# A nanobody interface on a nucleotide-binding protein from Paracidobacterium acidisoli

A glutamate near the target's N-terminus stands out at this site, a negative charge in a loop beside a largely hydrophobic surface of strands and helices. The target is a nucleotide-binding protein from Paracidobacterium acidisoli, possibly a single domain of it, and the binder is a nanobody (VHH) of 114 residues. All structures and binding effects described here are computed, and none has been tested experimentally.

Target sequence: MSTETEKGLVIDANILIRAVFGRRVRRILETSDKAVFCCPEFCIEEARKRIPVIAERQSRDRHLSLLALDKVSLLITPVQEDFYQSLYADANARIASRDPDDWPIVATALFLNLAIWTEDLDFFGCGLPTWTTDRVEIYLRD

Starting nanobody: QVQLVESGGGLVQVGGSLRLSCVVSGSINGLLKIGWYRQAPGKRREMVADILFDGTTDYAGSVKGRFTISRDNAKKTSYLQMNNVKPEDTGVYYCRLTQTGEYWGQGTQVTVSS

The predicted pose of the binder on its target:
Amino acid sequence: MSTETEKGLVIDANILIRAVFGRRVRRILETSDKAVFCCPEFCIEEARKRIPVIAERQSRDRHLSLLALDKVSLLITPVQEDFYQSLYADANARIASRDPDDWPIVATALFLNLAIWTEDLDFFGCGLPTWTTDRVEIYLRD
Amino acid sequence: QVQLVESGGGLVQVGGSLRLSCVVSGSINGLLKIGWYRQAPGKRREMVADILFDGTTDYAGSVKGRFTISRDNAKKTSYLQMNNVKPEDTGVYYCRLTQTGEYWGQGTQVTVSS
């Protein structure tokens, strides 16, 4: 019997954006049916604001890129601030010297006791397990 | 460190009701997903129901409409209300917690008698 362990993982807005414009992150999200991918609800709105600008810079269709975000977002469990806001002080202490705007991601991971999937080096050393895209499949397959 | 303890199993007559509880203890803020699984003699362990931190539920087709999963986040507890039980519901019921890995309870026996 091959038993895949079901796992949770917190992602940041940049992972959402990479899934819209690239194949590797999207494939991981689409094929990891034993995973629960979470993000602060705010990250989906952040991605929605940034994607049209990125699409224009890359000569891609803005409308199609936003439709891709809608599809990717169906694979993501948004976490409302009410769940993690009480952890602001701990999260801020861990990340604010590097990027104070990242506290919701840290707080979500603290709330759910989960690892973070990110390419942003600011998360490394915050005291939570962190996975880059080139290594995250090791975590997900265990 | 994280422990799951099921309770509420026992003998129940066909058509009857039973409520299972799973208490999660340990140093953990919130519980991502709690699930109930069951294993009948000679069969594989199968999913019965699960519930996300936000209350979103999913059910196996064989129990939909008869079983209800719920959770109390403050008590770190999940409940499985089993109504209109059938002989096919007999088995060991396990609680599972999904986080960075899986945690399992030791199980509680449910036996449906005619």
């Amino acid at each position: 019997m091959s038993t895949e362990t079901e796992k949770g993982l917190v992602i940041d807005a940049n992972i959402l954006i990479r899934a819209v414009f690239g194949r590797r992150v999207r494939r991981i999200l689409e094929t990891s049916d034993k995973a629960v991918f979470c993000c602060p609800e705010f990250c989906i709105e952040e991605a929605r604001k940034r994607i049209p600008v990125i699409a224009e810079r890359q000569s891609r269709d803005r409308h199609l890129s936003l439709l891709a975000l809608d599809k990717v977002s169906l694979l993501i469990t948004p976490v409302q601030e009410d769940f993690y806001q009480s952890l602001y002080a701990d999260a801020n202490a861990r990340i604010a010297s590097r990027d104070p705007d990242d506290w919701p991601i840290v707080a979500t991971a603290l709330f759910l006791n989960l690892a973070i999937w990110t390419e942003d080096l600011d998360f490394f050393g915050c005291g939570l397990p962190t996975w880059t895209t080139d290594r995250v499949e090791i975590y997900l397959r265990d | 460190q994280v422990q799951l303890v099921e309770s509420g199993g026992g003998l129940v007559q066909v058509g009857g009701s039973l409520r299972l509880s799973c208490v999660v203890s340990g140093s953990i803020n919130g519980l991502l997903k709690i699930g109930w699984y069951r294993q009948a003699p000679g069969k594989r362990r199968e999913m019965v129901a699960d519930i996300l931190f936000d209350g979103t539920t999913d059910y196996a087709g064989s129990v939909k409409g008869r079983f209800t999963i719920s959770r109390d986040n403050a008590k770190k507890t999940s409940y499985l209300q089993m109504n209109n039980v059938k002989p096919e519901d007999t088995g060991v019921y396990y609680c599972r917690l999904t986080q960075t890995g899986e945690y399992w309870g030791q199980g509680t026996q449910v036996t449906v008698s005619s």

Numbering is sequential along each chain and follows no antibody scheme. The glutamate is target E6, which in the starting model meets nanobody K33, R96, T98 and E102. CDR1 lies against target V36, F111, L112 and L114, while CDR2 reaches target T77, V79 and F83. Each trial makes one mutation in the nanobody and is compared with the working design, the best sequence up to that point.

## The N-terminal loop and the hydrophobic face

Trial 1 introduces R96K in CDR3, where the arginine forms a salt bridge with target E6. The variant's affinity is estimated to be higher than that of the starting design. Lysine makes the same salt bridge, so the contacts alone do not explain the gain. Its compact ammonium group may fit the crowded surroundings of E6 more easily than a broad guanidinium group. R96K enters the working design.

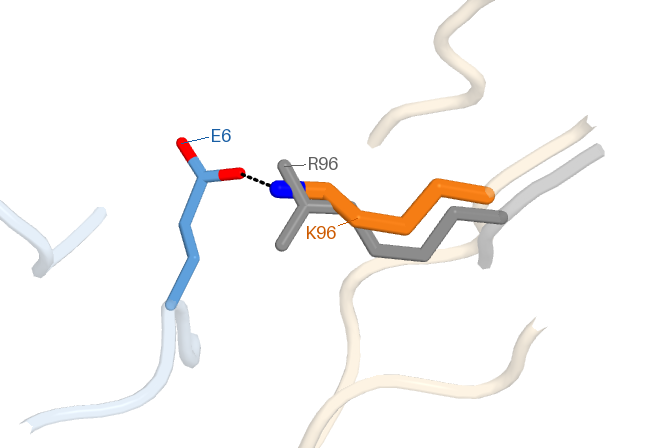
R96K beside target E6, with the old side chain in gray, the new one in orange and the target in blue. Each close-up shows one of several predicted models, with close polar atoms joined by dashes; some don't hold up in repeat predictions, and the text doesn't count them.

Trial 2 tests G30L in CDR1. The glycine contributes a hydrogen bond between its backbone and that of target F111. The predicted effect on binding is strongly detrimental. Leucine keeps the hydrogen bond and adds contacts with target F83, F111 and L112, but nanobody F53 loses its contact with L112. The new side chain may compete with CDR2 for space, or strain a backbone shape that suits glycine. G30 stays.

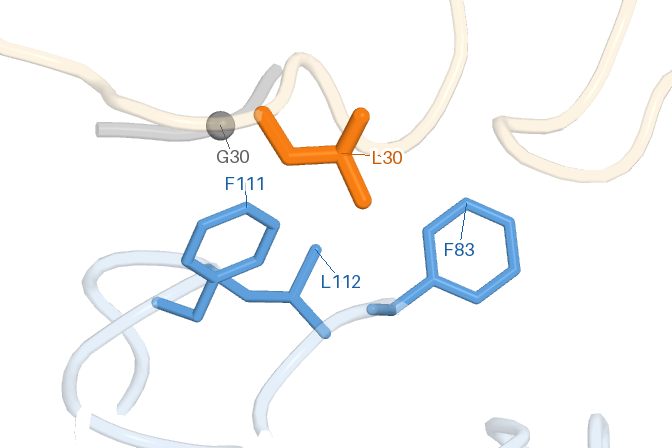
G30L with target F83, F111 and L112.

Trial 3 makes E102D in CDR3. The glutamate lies against target T5 and E6 and hydrogen-bonds to the E6 backbone, despite sitting close to a like charge. The call for E102D is that predicted binding goes down. Aspartate retains the hydrogen bond and escapes the close approach of charges, but no longer rests on T5 or E6. The packing supplied by the longer side chain seems to be worth more than the repulsion costs, and E102 is kept.

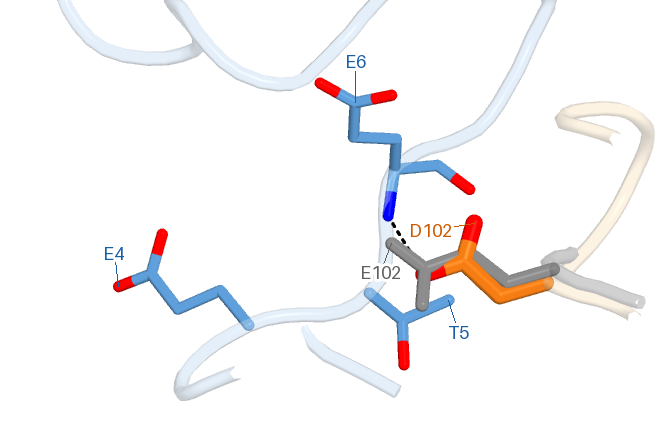
E102D with target E4, T5 and E6.

Trial 4 examines T100V, at a CDR3 threonine that touches target L114. The variant's affinity is estimated to be lower than that of the working design. Valine still touches L114, and the residue now also contacts target Y139 and forms a hydrogen bond to it through the nanobody backbone. These additions do not account for the decline. Because valine is nearly threonine's shape with a methyl in place of the hydroxyl, the position may prefer a polar group. The mutation is dropped.

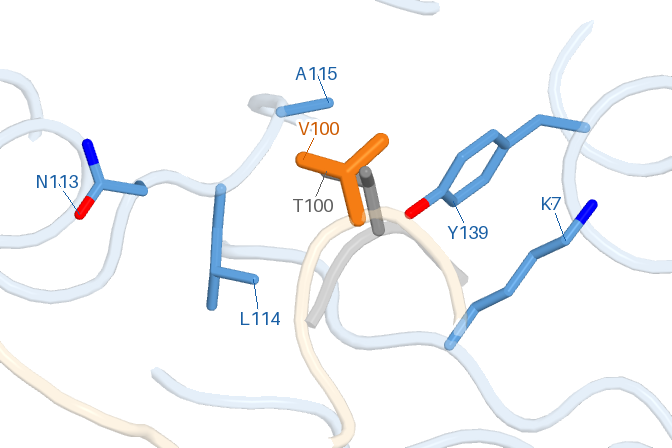
T100V with target K7, N113, L114, A115 and Y139.

## The central patch and its flanks

Trial 5 introduces L32I in CDR1. The leucine sits on a hydrophobic patch formed by target V36, L112 and L114. The modeled effect on binding is strongly detrimental. The variant yields no reliable binding arrangement, so its contacts cannot be described. Isoleucine matches leucine in size and hydrophobicity but branches next to the backbone, which suggests that the shape of this side chain matters. L32 is retained.

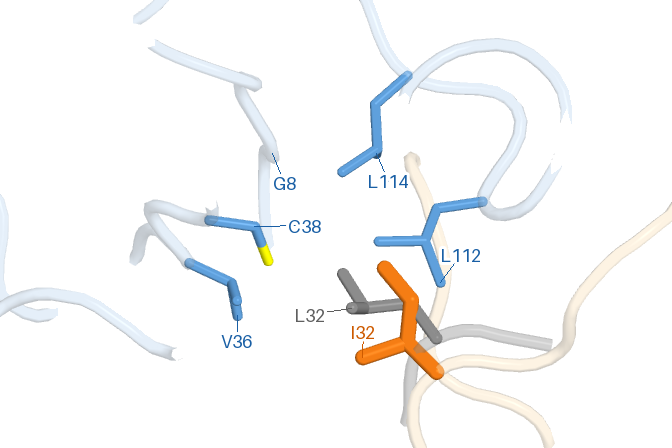
L32I with target G8, V36, C38, L112 and L114.

Trial 6 makes K96P, replacing the lysine that pairs with target E6. Here the call is that predicted binding falls steeply. Proline has no stable contact with the target, and the nanobody shifts. Nanobody T98 loses its hydrogen bond to E6, and nanobody N29 leaves target L110 and F111 for L87. New contacts of nanobody K33 with E6 and nanobody F53 with F111 do not compensate. Proline removes both the positive charge and a backbone NH, so the lost salt bridge and a distorted base of CDR3 may each contribute. K96 stays.

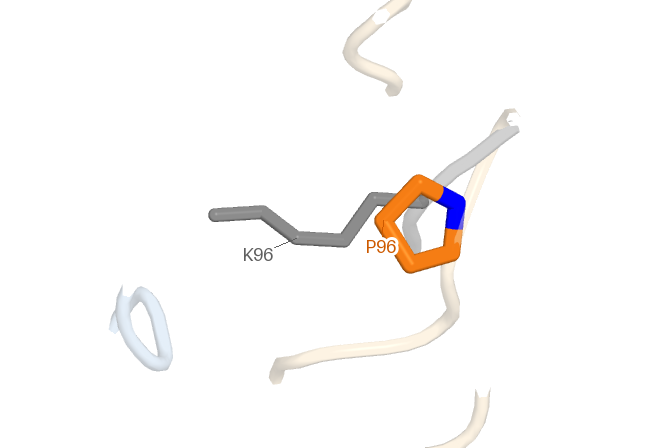
K96P, with the earlier binder laid onto the new pose and no target residue close enough to draw.

Trial 7 tests L32R, again at the leucine resting on target V36, L112 and L114. The variant's affinity is estimated to be far below that of the working design. The modeling gives no trustworthy placement of the nanobody. A long, charged side chain is probably a poor match for this nonpolar patch, where it would have to give up water with little in return. The working design is unchanged.

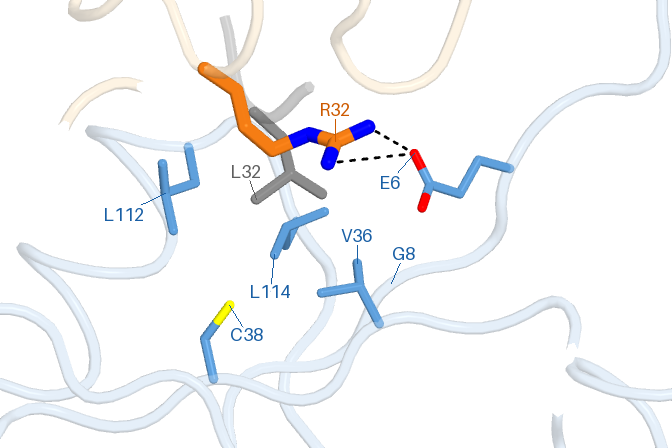
L32R with target E6, G8, V36, C38, L112 and L114.

Trial 8 examines L52S in CDR2, where the leucine only grazes target V36 and T77. The computed effect on binding is strongly unfavorable. Serine makes no persistent target contact, and nanobody D54 loses its contact with target F83. The penalty is larger than such light contacts would suggest, so the leucine may also support the shape of CDR2 and position its neighbors. L52 is kept.

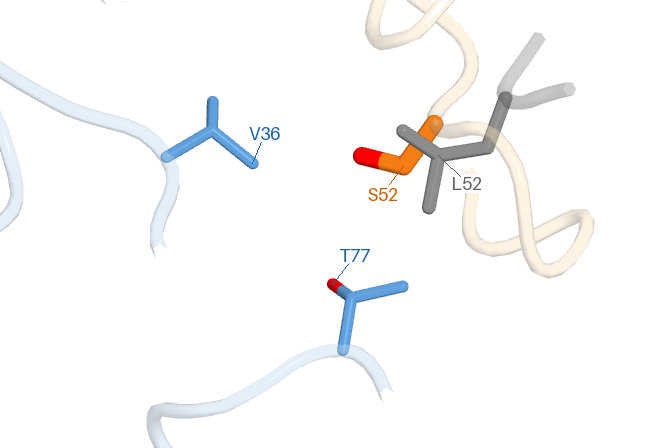
L52S with target V36 and T77.

## CDR3 and CDR1 along the target's strands

Trial 9 introduces T100S, at the threonine that lies against target L114. The call for T100S is that predicted binding goes up. Serine only brushes target K7, N113, L114 and Y139, so the gain comes without any firm new contact. Serine keeps the hydroxyl and sheds a methyl, whereas valine did the reverse in trial 4. Together they suggest that a small polar residue lets this part of CDR3 settle more comfortably. T100S joins R96K in the working design.

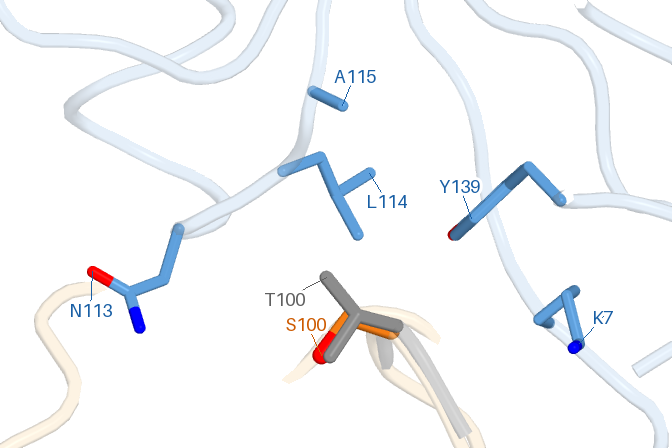
T100S with target K7, N113, L114, A115 and Y139.

Trial 10 makes T98G in CDR3. The threonine hydrogen-bonds to target E6 and fits against both E6 and K7. The variant's affinity is estimated to be much lower than that of the working design. No dependable model of the complex emerges. Glycine removes the hydroxyl and the side-chain packing while making the backbone more flexible, and any of these could loosen the hold of CDR3 on the target. T98 stays.

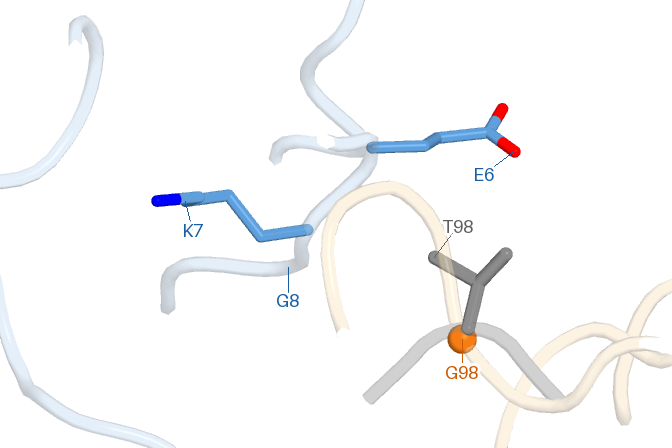
T98G, laid onto the earlier design's pose, with target E6, K7 and G8.

Trial 11 tests L32A. In the current working design, the leucine contacts target V36 and L112. The predicted effect on binding is severely detrimental. The nanobody again finds no convincing position on the target. Alanine is nonpolar but probably too short to reach the patch, leaving a gap in the interface. The mutation is not carried forward.

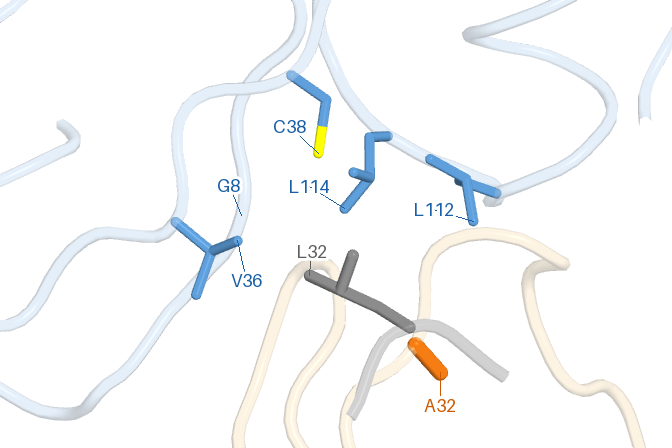
L32A, laid onto the earlier design's pose, with target G8, V36, C38, L112 and L114.

Trial 12 examines G101Y, at a CDR3 glycine in marginal contact with target E6 and K7. The call is that predicted binding goes down. Tyrosine only skims E6, although nanobody S100 gains a hydrogen bond to the backbone of target N113. The contacts offer no clear reason for the loss. The ring finds little surface to cover, and the loop may depend on glycine's freedom to turn. G101 is retained.

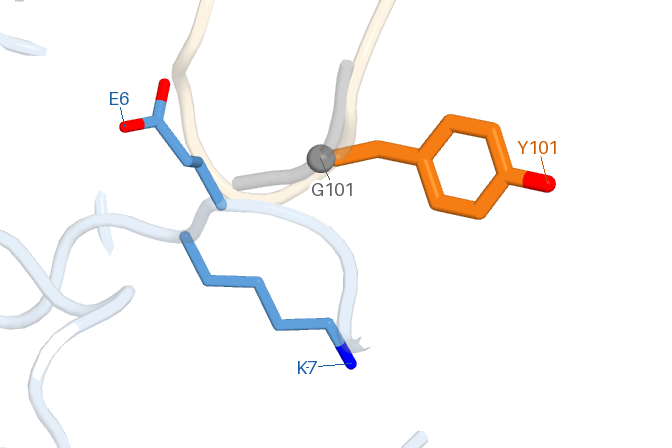
G101Y with target E6 and K7.

Trial 13 introduces L32T, replacing the leucine that covers target V36 and L112. The variant's affinity is estimated to be far lower than that of the working design. Its binding arrangement is too uncertain to interpret. Threonine branches next to the backbone as isoleucine does, and is also shorter and more polar, so it probably fills the patch poorly. The working design keeps L32.

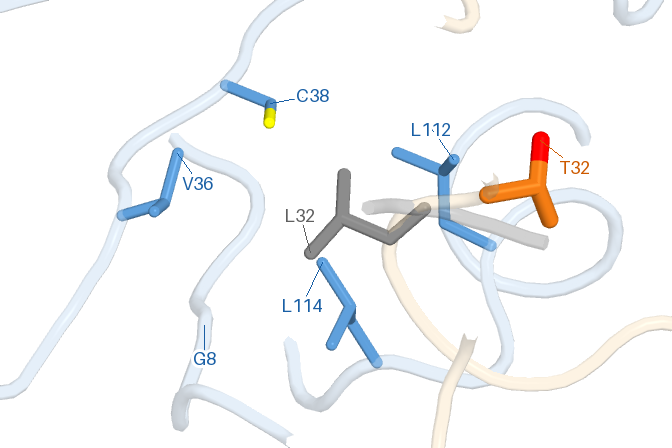
L32T with target G8, V36, C38, L112 and L114.

## Across the site, from the acidic edge to the helices

Trial 14 makes E102K, reversing the charge of the glutamate that rests on target T5 and E6 and bonds to the E6 backbone. The modeled effect on binding is detrimental. Lysine still touches E6 and forms a salt bridge with target D142. However, the T5 contact and the hydrogen bond disappear, as does the salt bridge between nanobody K33 and E6. Both aspartate and lysine give up T5, suggesting that glutamate's fit along this loop matters more than simple charge matching. E102 stays.

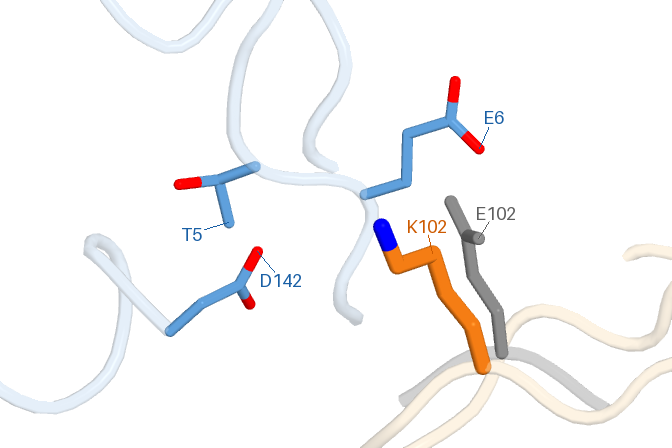
E102K with target T5, E6 and D142.

Trial 15 tests L32Y, at the leucine seated on target V36 and L112. Here the call is that predicted binding drops sharply. The nanobody adopts a different orientation, in which the tyrosine has no consistent contact with the target. A large, rigid ring probably cannot fit the space that leucine occupies. The mutation is discarded.

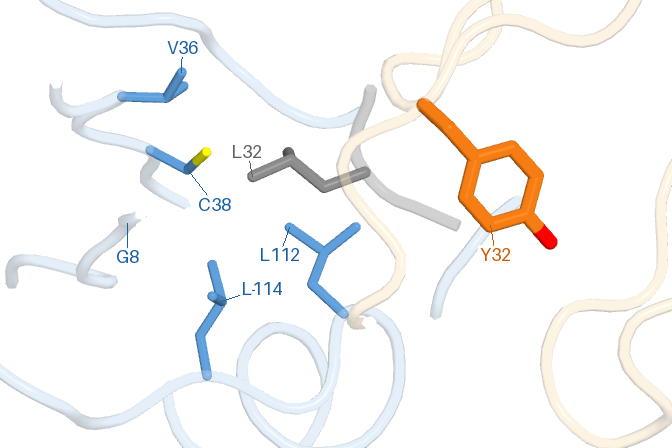
L32Y with target G8, V36, C38, L112 and L114.

Trial 16 examines T98E, replacing the threonine that hydrogen-bonds to target E6 and touches E6 and K7. The variant's affinity is estimated to be much lower than that of the working design. The new glutamate still contacts E6, but brings a like charge close to it. Nanobody K96 loses its salt bridge with E6, nanobody Q99 its backbone hydrogen bond with target G8, and nanobody E102 its bond to the E6 backbone. Nanobody S100 gains a hydrogen bond to the backbone of target N113. Repulsion and extra length likely disrupt the surrounding network, and the glycine result also points to a need for threonine's compact hydrogen-bonding side chain. T98 is kept.

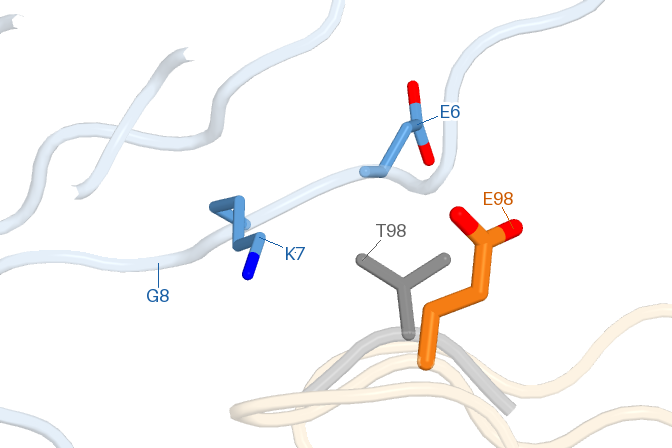
T98E with target E6, K7 and G8.

Trial 17 introduces F53I in CDR2, where the phenylalanine lies against target T77, V79 and F83. The predicted effect on binding is favorable. Isoleucine keeps V79 and F83 and exchanges T77 for target F111. Nanobody L52 and D54 now rest on T77, and nanobody L32 reaches target C38. In return, D54 leaves F83 and nanobody N29 loses its hydrogen bond to the backbone of target L110. The smaller hydrophobic side chain appears to let its neighbors sit closer to the target's strands. F53I enters the working design.

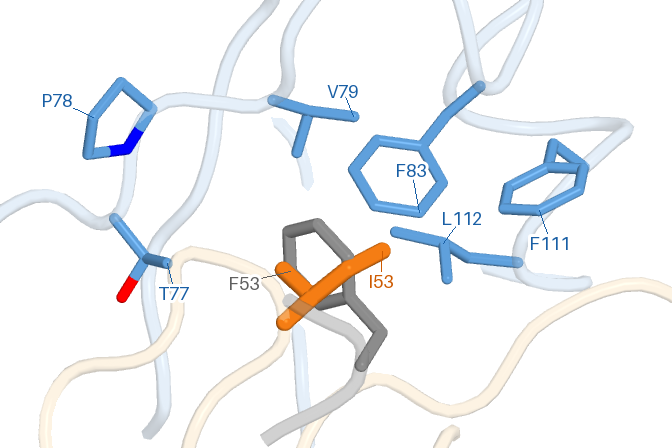
F53I with target T77, P78, V79, F83, F111 and L112.

## The resulting complex

The best design overall carries F53I, R96K and T100S. It is predicted to bind far better than the starting nanobody, and its interface is modeled with confidence.

Final nanobody: QVQLVESGGGLVQVGGSLRLSCVVSGSINGLLKIGWYRQAPGKRREMVADILIDGTTDYAGSVKGRFTISRDNAKKTSYLQMNNVKPEDTGVYYCKLTQSGEYWGQGTQVTVSS

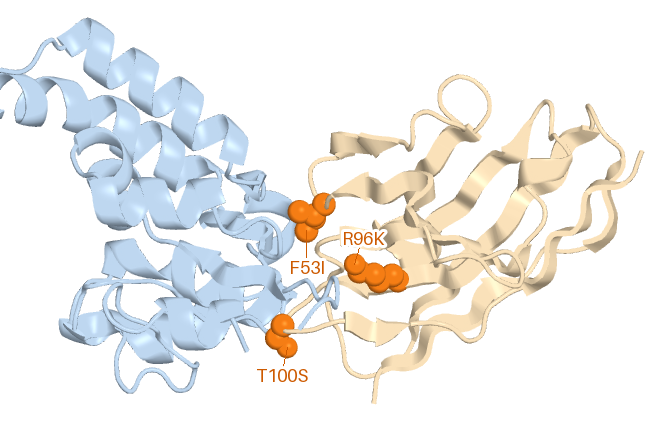
The whole final complex, with the target in pale blue, the nanobody in pale orange and the side chains that differ from the start as orange spheres.

## What the target wants from a binder

The predictions favor a polar network around target E6 next to a closely fitted hydrophobic contact. At E6, they favor lysine over arginine at nanobody position 96, threonine at 98 and glutamate at 102. Nanobody K33 adds a salt bridge to E6, and nanobody Q99 bonds to the backbones of target G8 and L112, although neither position was varied. Nearby, small residues are preferred, with serine at nanobody position 100 and glycine at 101.

On the hydrophobic side, the models favor leucine at nanobody position 32, against target V36, C38 and L112, over every replacement tried. They also favor glycine at 30, whose backbone bonds to target F111, leucine at 52 beside target T77, and isoleucine at 53 against target V79, F83 and F111.

The largest predicted penalties come from replacing nanobody L32, adding bulk at 30, placing serine at 52 or proline at 96, and making position 98 glycine or glutamate. Extra contacts are an unreliable guide on this target, since G30L and T100V both add them and still lower predicted binding. The predictions favor side chains that fit while preserving the interactions of their neighbors.